# Design review: a nanobody against a Bacillota DUF86 domain-containing protein

Target sequence: MVKAEVLRKRLEQMNASLNKIKRYKDISLDEFISDDIIQDVVEYNLFIAINMMADIATHIVIDEQLGSVNSMGDAFEILCQKGYISKEEVSLYKNMIGFRNILSHEYVKINKELVYSVAKNNIVDFQKFILFVHENFM

Starting nanobody (VHH): ELQLVESGGGLVQAGGSLTVSCAASGRTSSILLMGWSRQAPGKERELVAVILGDVLTGYADTVKGRFTISRDNAKNTLYLQMNSLKPEDTAMYYCAAILEDDLKREYWGQGTQVTVSG

Structure prediction before any mutation:
């Protein structure tokens, strides 16, 4: 219980970033590719959402004493091993960390179609993670 | 070094299906992003599909719903399943990859020709 307020604040940040991305839910791929300001907003808020998700997962693993976390992906593996999330969810969350690494490098030619696809299709996966945290650790 | 070799191209009738493959060898454990691009005669190379890991995918609007990208990490092979082919899909199809430890460098294969008739 000592950590509920910390989880709540991170979940709020995650939701706020997801809501900013959802403002562009009706944009076409061509519009997205042609507008670097929209790209910046979407990419930054995806970066924040993924960081919050990883940070929340790490916090849960440490506070529930489920194992040791040495890298950003370890928390999701431990949650899977303890039966909280599926292998498919682990694969998705770890792929999101890889995607986040691409977003953080200014020399990478980020494939804007991939960014667009994540913004259009994977918001629900972040929302499922938020619900999972509320149901199990709040 | 990472090497990419495409295969599976050929002649197919409009409305038909074809799968092209890309075999990766060398530093395959470092692969972060893979994708397919195509170049038709007299046109610029365009992105067709990308995959990060084995789950996160993106598609050009012109192929969405008809093409499926997938990756078999155990075989280090990238696939593009192309359904409902149209003559405008005729192009040289290139496999590409980016390694996690050198995000500035793109690796490319030699290409495989897909020709859609009718």
């Amino acid at each position: 219980m000592v950590k509920a307020e910390v989880l709540r604040k991170r979940l709020e940040q995650m939701n706020a970033s997801l809501n900013k991305i959802k403002r562009y839910k009706d944009i076409s791929l061509d519009e997205f590719i042609s507008d670097d300001i929209i790209q910046d907003v979407v990419e930054y808020n995806l970066f924040i959402a993924i960081n919050m998700m990883a940070d929340i997962a790490t916090h849960i693993v440490i506070d529930e004493q489920l194992g040791s976390v040495n890298s950003m992906g370890d928390a999701f593996e431990i949650l899977c091993q303890k039966g909280y999330i599926s292998k498919e969810e682990v694969s998705l969350y770890k792929n999101m960390i890889g995607f986040r690494n691409i977003l953080s490098h200014e020399y990478v030619k980020i494939n804007k179609e991939l960014v667009y696809s994540v913004a259009k299709n994977n918001i629900v996966d972040f929302q499922k993670f938020i619900l999972f945290v509320h149901e199990n650790f709040m | 070094e990472l090497q990419l070799v495409e295969s599976g191209g050929g002649l197919v009738q409009a409305g038909g299906s074809l799968t092209v493959s890309c075999a990766a060898s060398g530093r395959t454990s470092s692969i972060l992003l893979m994708g397919w691009s195509r170049q038709a005669p007299g046109k610029e190379r365009e992105l067709v599909a990308v995959i990060l890991g084995d789950v996160l995918t993106g598609y050009a609007d012109t192929v969405k719903g008809r093409f499926t990208i997938s990756r078999d990490n155990a075989k280090n092979t990238l696939y593009l399943q192309m359904n409902s082919l149209k003559p405008e899909d005729t192009a040289m199809y290139y496999c590409a990859a980016i390694l996690e430890d050198d995000l500035k460098r793109e690796y490319w294969g030699q290409g495989t020709q897909v020709t859609v008739s009718g």

The site on this DUF86 domain-containing protein was largely helical, spanning Ser91 to Ile102 and Glu113 to Asn122. The intervening loop contributed His105, Tyr107, Val108 and Asn111, and Leu29 and Asp30 completed the surface. In the starting nanobody, CDR2 lay against both helical stretches, CDR1 met target Gly98 and Ile102, and CDR3 faced the loop.

Residues are numbered sequentially along each chain, without an antibody scheme. All structures and outcomes were computed rather than measured, with binding changes reflecting how a structure prediction model rated each interface.

## The CDR2 and CDR3 contacts

D54T+G58A scored above the starting design and became the current lead. The binder's Asp54 had hydrogen-bonded to target Ser91 and Asn95, whereas Thr54 and its neighbor Val55 each made a backbone hydrogen bond to Asn95. Ala58 rested against target Glu113 and Leu114, which glycine had only grazed, while framework Asp61 lost contact with target Leu29. Either mutation could have supplied the gain.

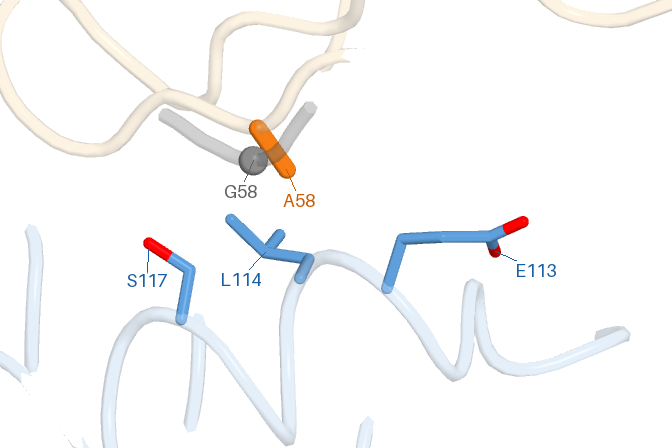
G58A beside target Glu113, Leu114 and Ser117, with the old residue in gray, the new in orange and the target's residues in blue. In every panel, a dashed line is a polar contact in that particular model; the description keeps to bonds found in a majority of the models.

With I98R, predicted affinity rose, and the mutation was kept. The binder's Ile98 had made no steady contact with the target, but Arg98 reached Val108 in the target loop. No salt bridge appeared, so arginine's length may have mattered more than its charge.

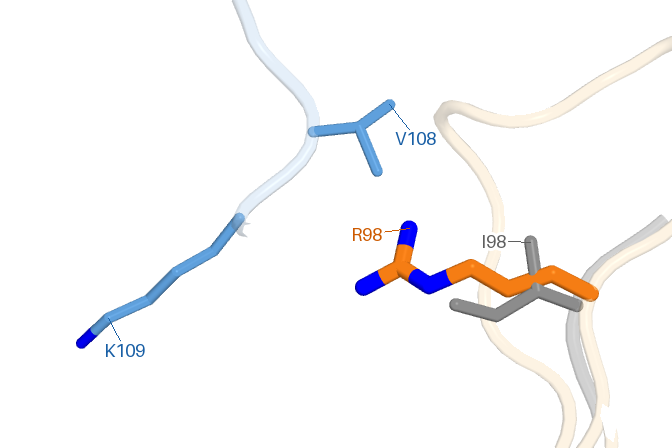
I98R with target Val108 and Lys109.

V55A+A58G left predicted affinity about the same, and the current lead stood. The binder's Val55 had touched target Leu92 and Asn95, while Ala55 only brushed Asn95, and the backbone hydrogen bonds from positions 54 and 55 disappeared. Gly58 also gave up alanine's packing. The contacts did not explain why these losses cost so little.

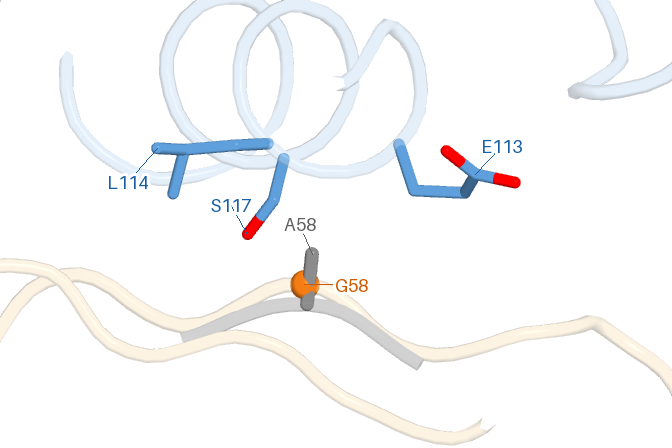
A58G near target Glu113, Leu114 and Ser117.

K104E was predicted to strengthen binding and joined the current lead. Like the lysine before it, the binder's Glu104 lay against target His105 and Tyr107, and here it also touched Val108. That contact or the reversed charge may have suited the loop, although no specific charge pair was seen.

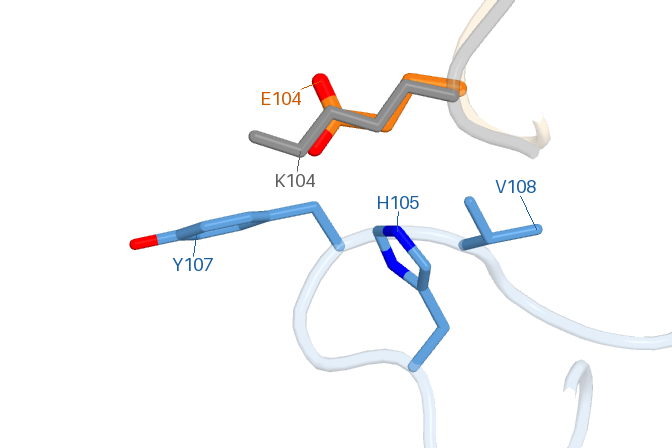
K104E alongside target His105, Tyr107 and Val108.

The L56I+Y59D mutant scored about level with the current lead and was set aside. The binder's Leu56 had contacted target Asn95, Met96 and Val118, whereas Ile56 met Leu92 and Asn122. Position 59 stayed marginal with either residue. Several other CDR2 contacts dropped out, and binder Leu103 gained target Asn101, so one set of contacts may have compensated for another.

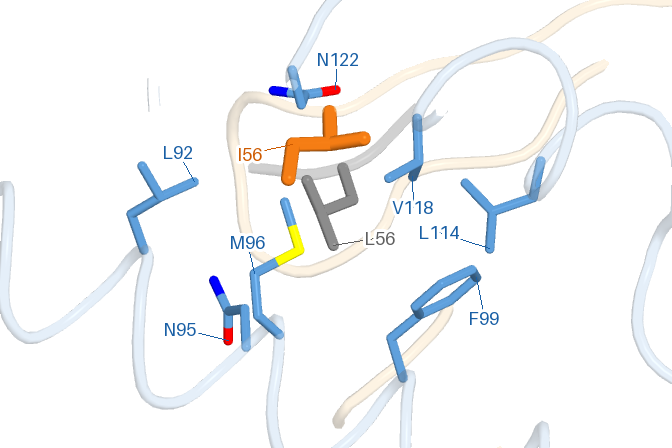
L56I among target residues including Leu92, Asn95, Met96, Val118 and Asn122.

## Around target Ile102

Predicted affinity fell sharply with L32F, which was not kept. In CDR1, Phe32 touched the same target residues as leucine, Gly98 and Ile102, but binder Arg98 lost its contact with target Val108. The larger, rigid ring may have fitted poorly against the helix and disturbed CDR3.

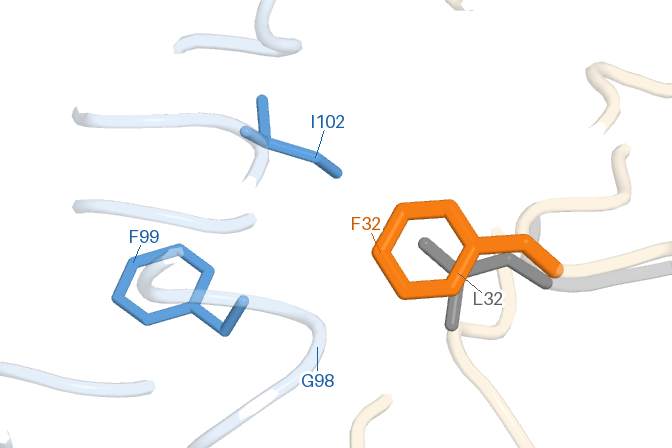
L32F opposite target Gly98, Phe99 and Ile102.

L103I made no clear difference to predicted binding, so leucine stayed. The binder's Ile103 preserved the contacts with target Ile102 and His105 and added Val108. This patch seemed to accept either branching pattern in a hydrophobic side chain of that size.

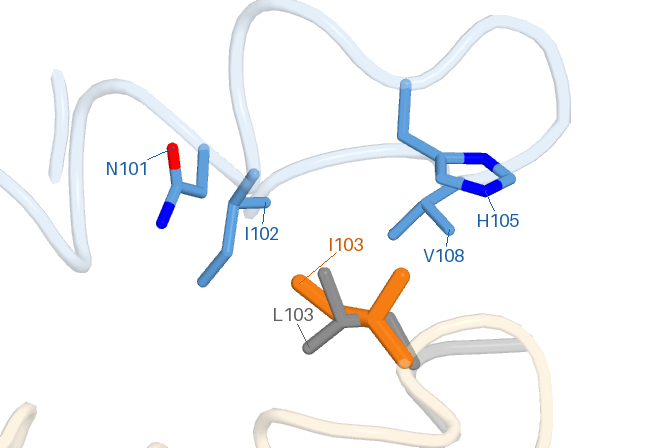
L103I with target Asn101, Ile102, His105 and Val108.

## The helix around target Asn95

V55I+A58G had higher predicted affinity and became the current lead. The binder's Ile55 retained valine's backbone hydrogen bond and packing with target Asn95, and also covered Ser91 and Leu92. Gly58 again only skimmed the target. The extra carbon at position 55 was the likelier source of the gain, since the same return to glycine had brought none when paired with Ala55.

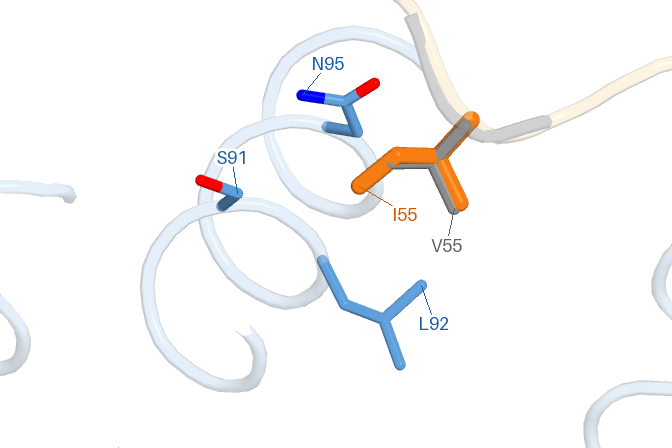
V55I beside target Ser91, Leu92 and Asn95.

I55G scored far below the current lead and was dropped. The mutant could not be placed on the target with confidence, so its contacts were unknown. Glycine removed the side chain that had covered target Ser91, Leu92 and Asn95, and may also have made CDR2 too flexible.

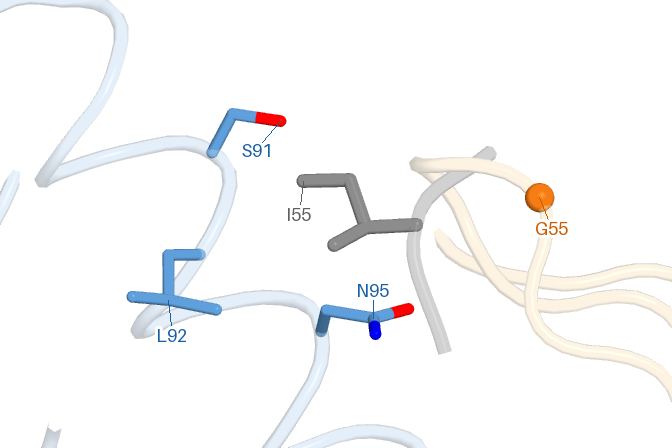
I55G with target Ser91, Leu92 and Asn95.

L52H+R98Q was predicted to weaken binding greatly and was not carried forward. No reliable complex emerged. The binder's Leu52 had sat among target Asn95, Gly98, Phe99 and Leu114, while its Arg98 had reached Val108. A polar ring would plausibly fit that largely nonpolar hollow poorly, but the two mutations' effects could not be separated.

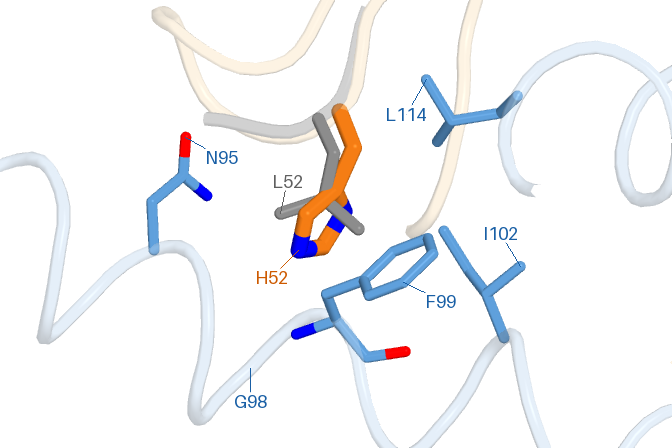
L52H amid target Asn95, Gly98, Phe99, Ile102 and Leu114.

## The target loop and its flanking helices

E104S lowered predicted affinity, so glutamate remained. The binder's Glu104 had leaned on target His105 and Tyr107, whereas serine lost Tyr107 and made only glancing contact with His105 and Val108. Both lysine and glutamate had reached Tyr107, suggesting that length mattered here.

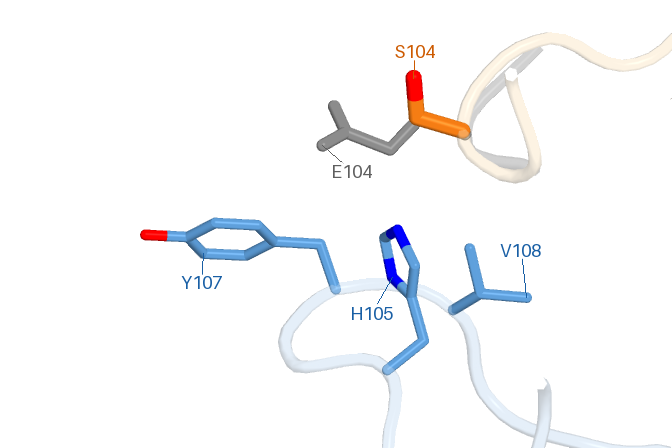
E104S near target His105, Tyr107 and Val108.

For L56D+T57R, predicted affinity was much lower, and neither mutation was kept. The binder's Asp56 hydrogen-bonded to target Ser117 and Asn121 and still touched Val118, but gave up Asn95 and Met96. Arg57 lacked threonine's backbone hydrogen bond to Ser117. The nanobody shifted, gaining contacts with target Leu29 and Asn101 while its Leu47 left Glu113 and its Leu52 left Asn95 and Gly98. The new polar bonds apparently could not replace the original fit, though neither mutation could be blamed alone.

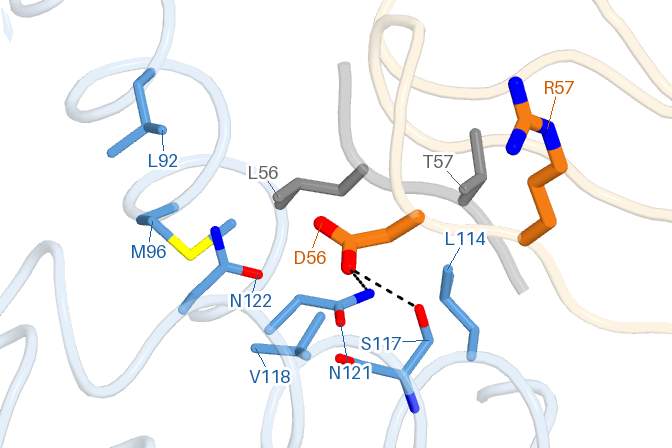
L56D+T57R with target residues including Met96, Ser117, Val118 and Asn121.

L52Y was expected to hurt binding severely and was discarded. The model found no dependable arrangement for the complex. Tyrosine was probably too bulky for the space that binder Leu52 had filled between target Asn95, Gly98, Phe99 and Leu114, a reading consistent with the earlier histidine mutant.

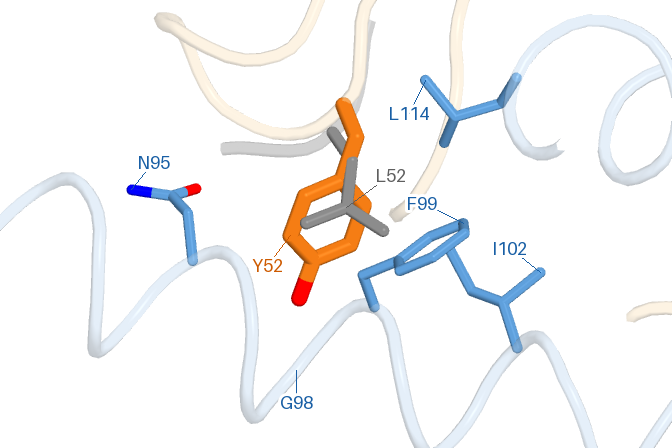
L52Y among target Asn95, Gly98, Phe99, Ile102 and Leu114.

With G58K, predicted affinity fell steeply, and the current lead was unchanged. The binder's Gly58 had lain just at the surface of target Glu113, Leu114 and Ser117, and the mutant's placement was uncertain. Alanine had been tolerated, so lysine probably exceeded the available room, whatever attraction Glu113 might have offered.

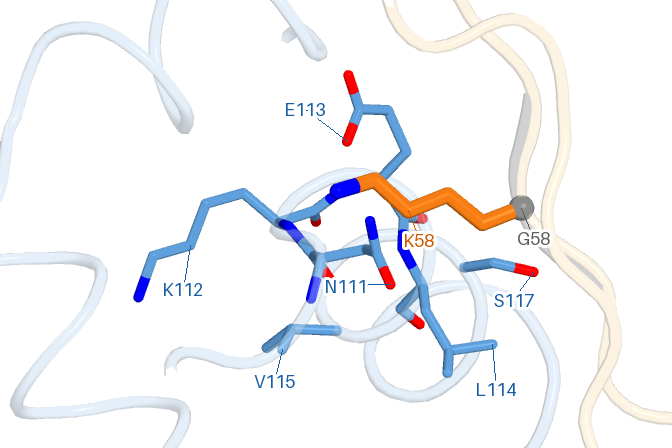
G58K laid onto the earlier design's pose, with target Asn111 through Val115 and Ser117.

I55A+R105E scored below the current lead and was not adopted. The binder's Ala55 kept only a faint contact with target Asn95, and positions 54 and 55 lost their backbone hydrogen bonds. Binder position 105 had no steady target contact with either residue. That pointed to the smaller side chain at 55, although an effect of the charge reversal could not be excluded.

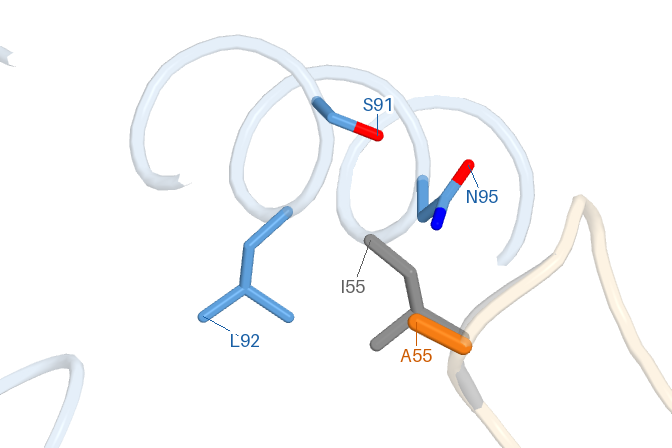
I55A beside target Ser91, Leu92 and Asn95.

L103Q gave far lower predicted affinity and was rejected. The binder's Gln103 still met target His105 but lost Ile102, which binder Leu52 now touched. Because isoleucine had served about as well as leucine, the likely cause was a polar amide replacing a hydrophobic partner for Ile102.

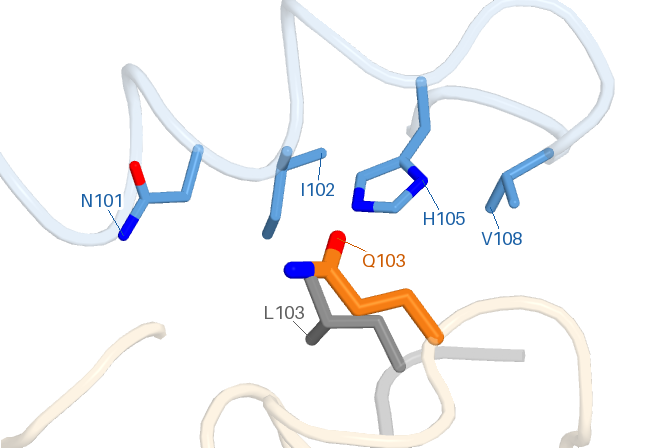
L103Q alongside target Asn101, Ile102, His105 and Val108.

## The whole interface

The best design overall was the lead established by V55I+A58G. It differed from the start by D54T+V55I+I98R+K104E, scored far above it and had a confidently predicted interface.

Final sequence: ELQLVESGGGLVQAGGSLTVSCAASGRTSSILLMGWSRQAPGKERELVAVILGTILTGYADTVKGRFTISRDNAKNTLYLQMNSLKPEDTAMYYCAARLEDDLEREYWGQGTQVTVSG

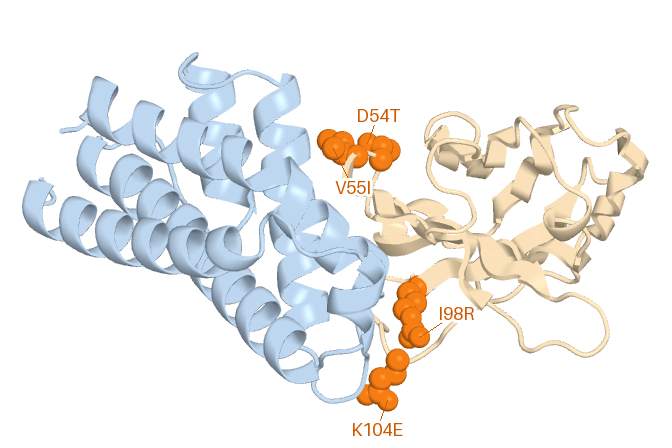
The final complex, with the target in pale blue, the binder in pale orange and side chains that differ from the start as orange spheres.

The predictions favored aliphatic binder side chains against the target's helices: Leu52 at Phe99 and Leu114, Ile55 at Ser91 and Leu92, Leu56 at Met96 and Val118, and Leu32 together with leucine or isoleucine at 103 against Ile102. Backbone hydrogen bonds from binder positions 54 and 55 to target Asn95, and from Thr57 to Ser117, accompanied this packing. At the target loop, the predictions preferred the long, charged Arg98 and Glu104 of CDR3.

Binder position 58 fared best when small, as glycine or alanine. The predictions argued against rings at 32 and 52, lysine at 58, glycine at 55, glutamine at 103, serine at 104 and the charged pair Asp56 and Arg57.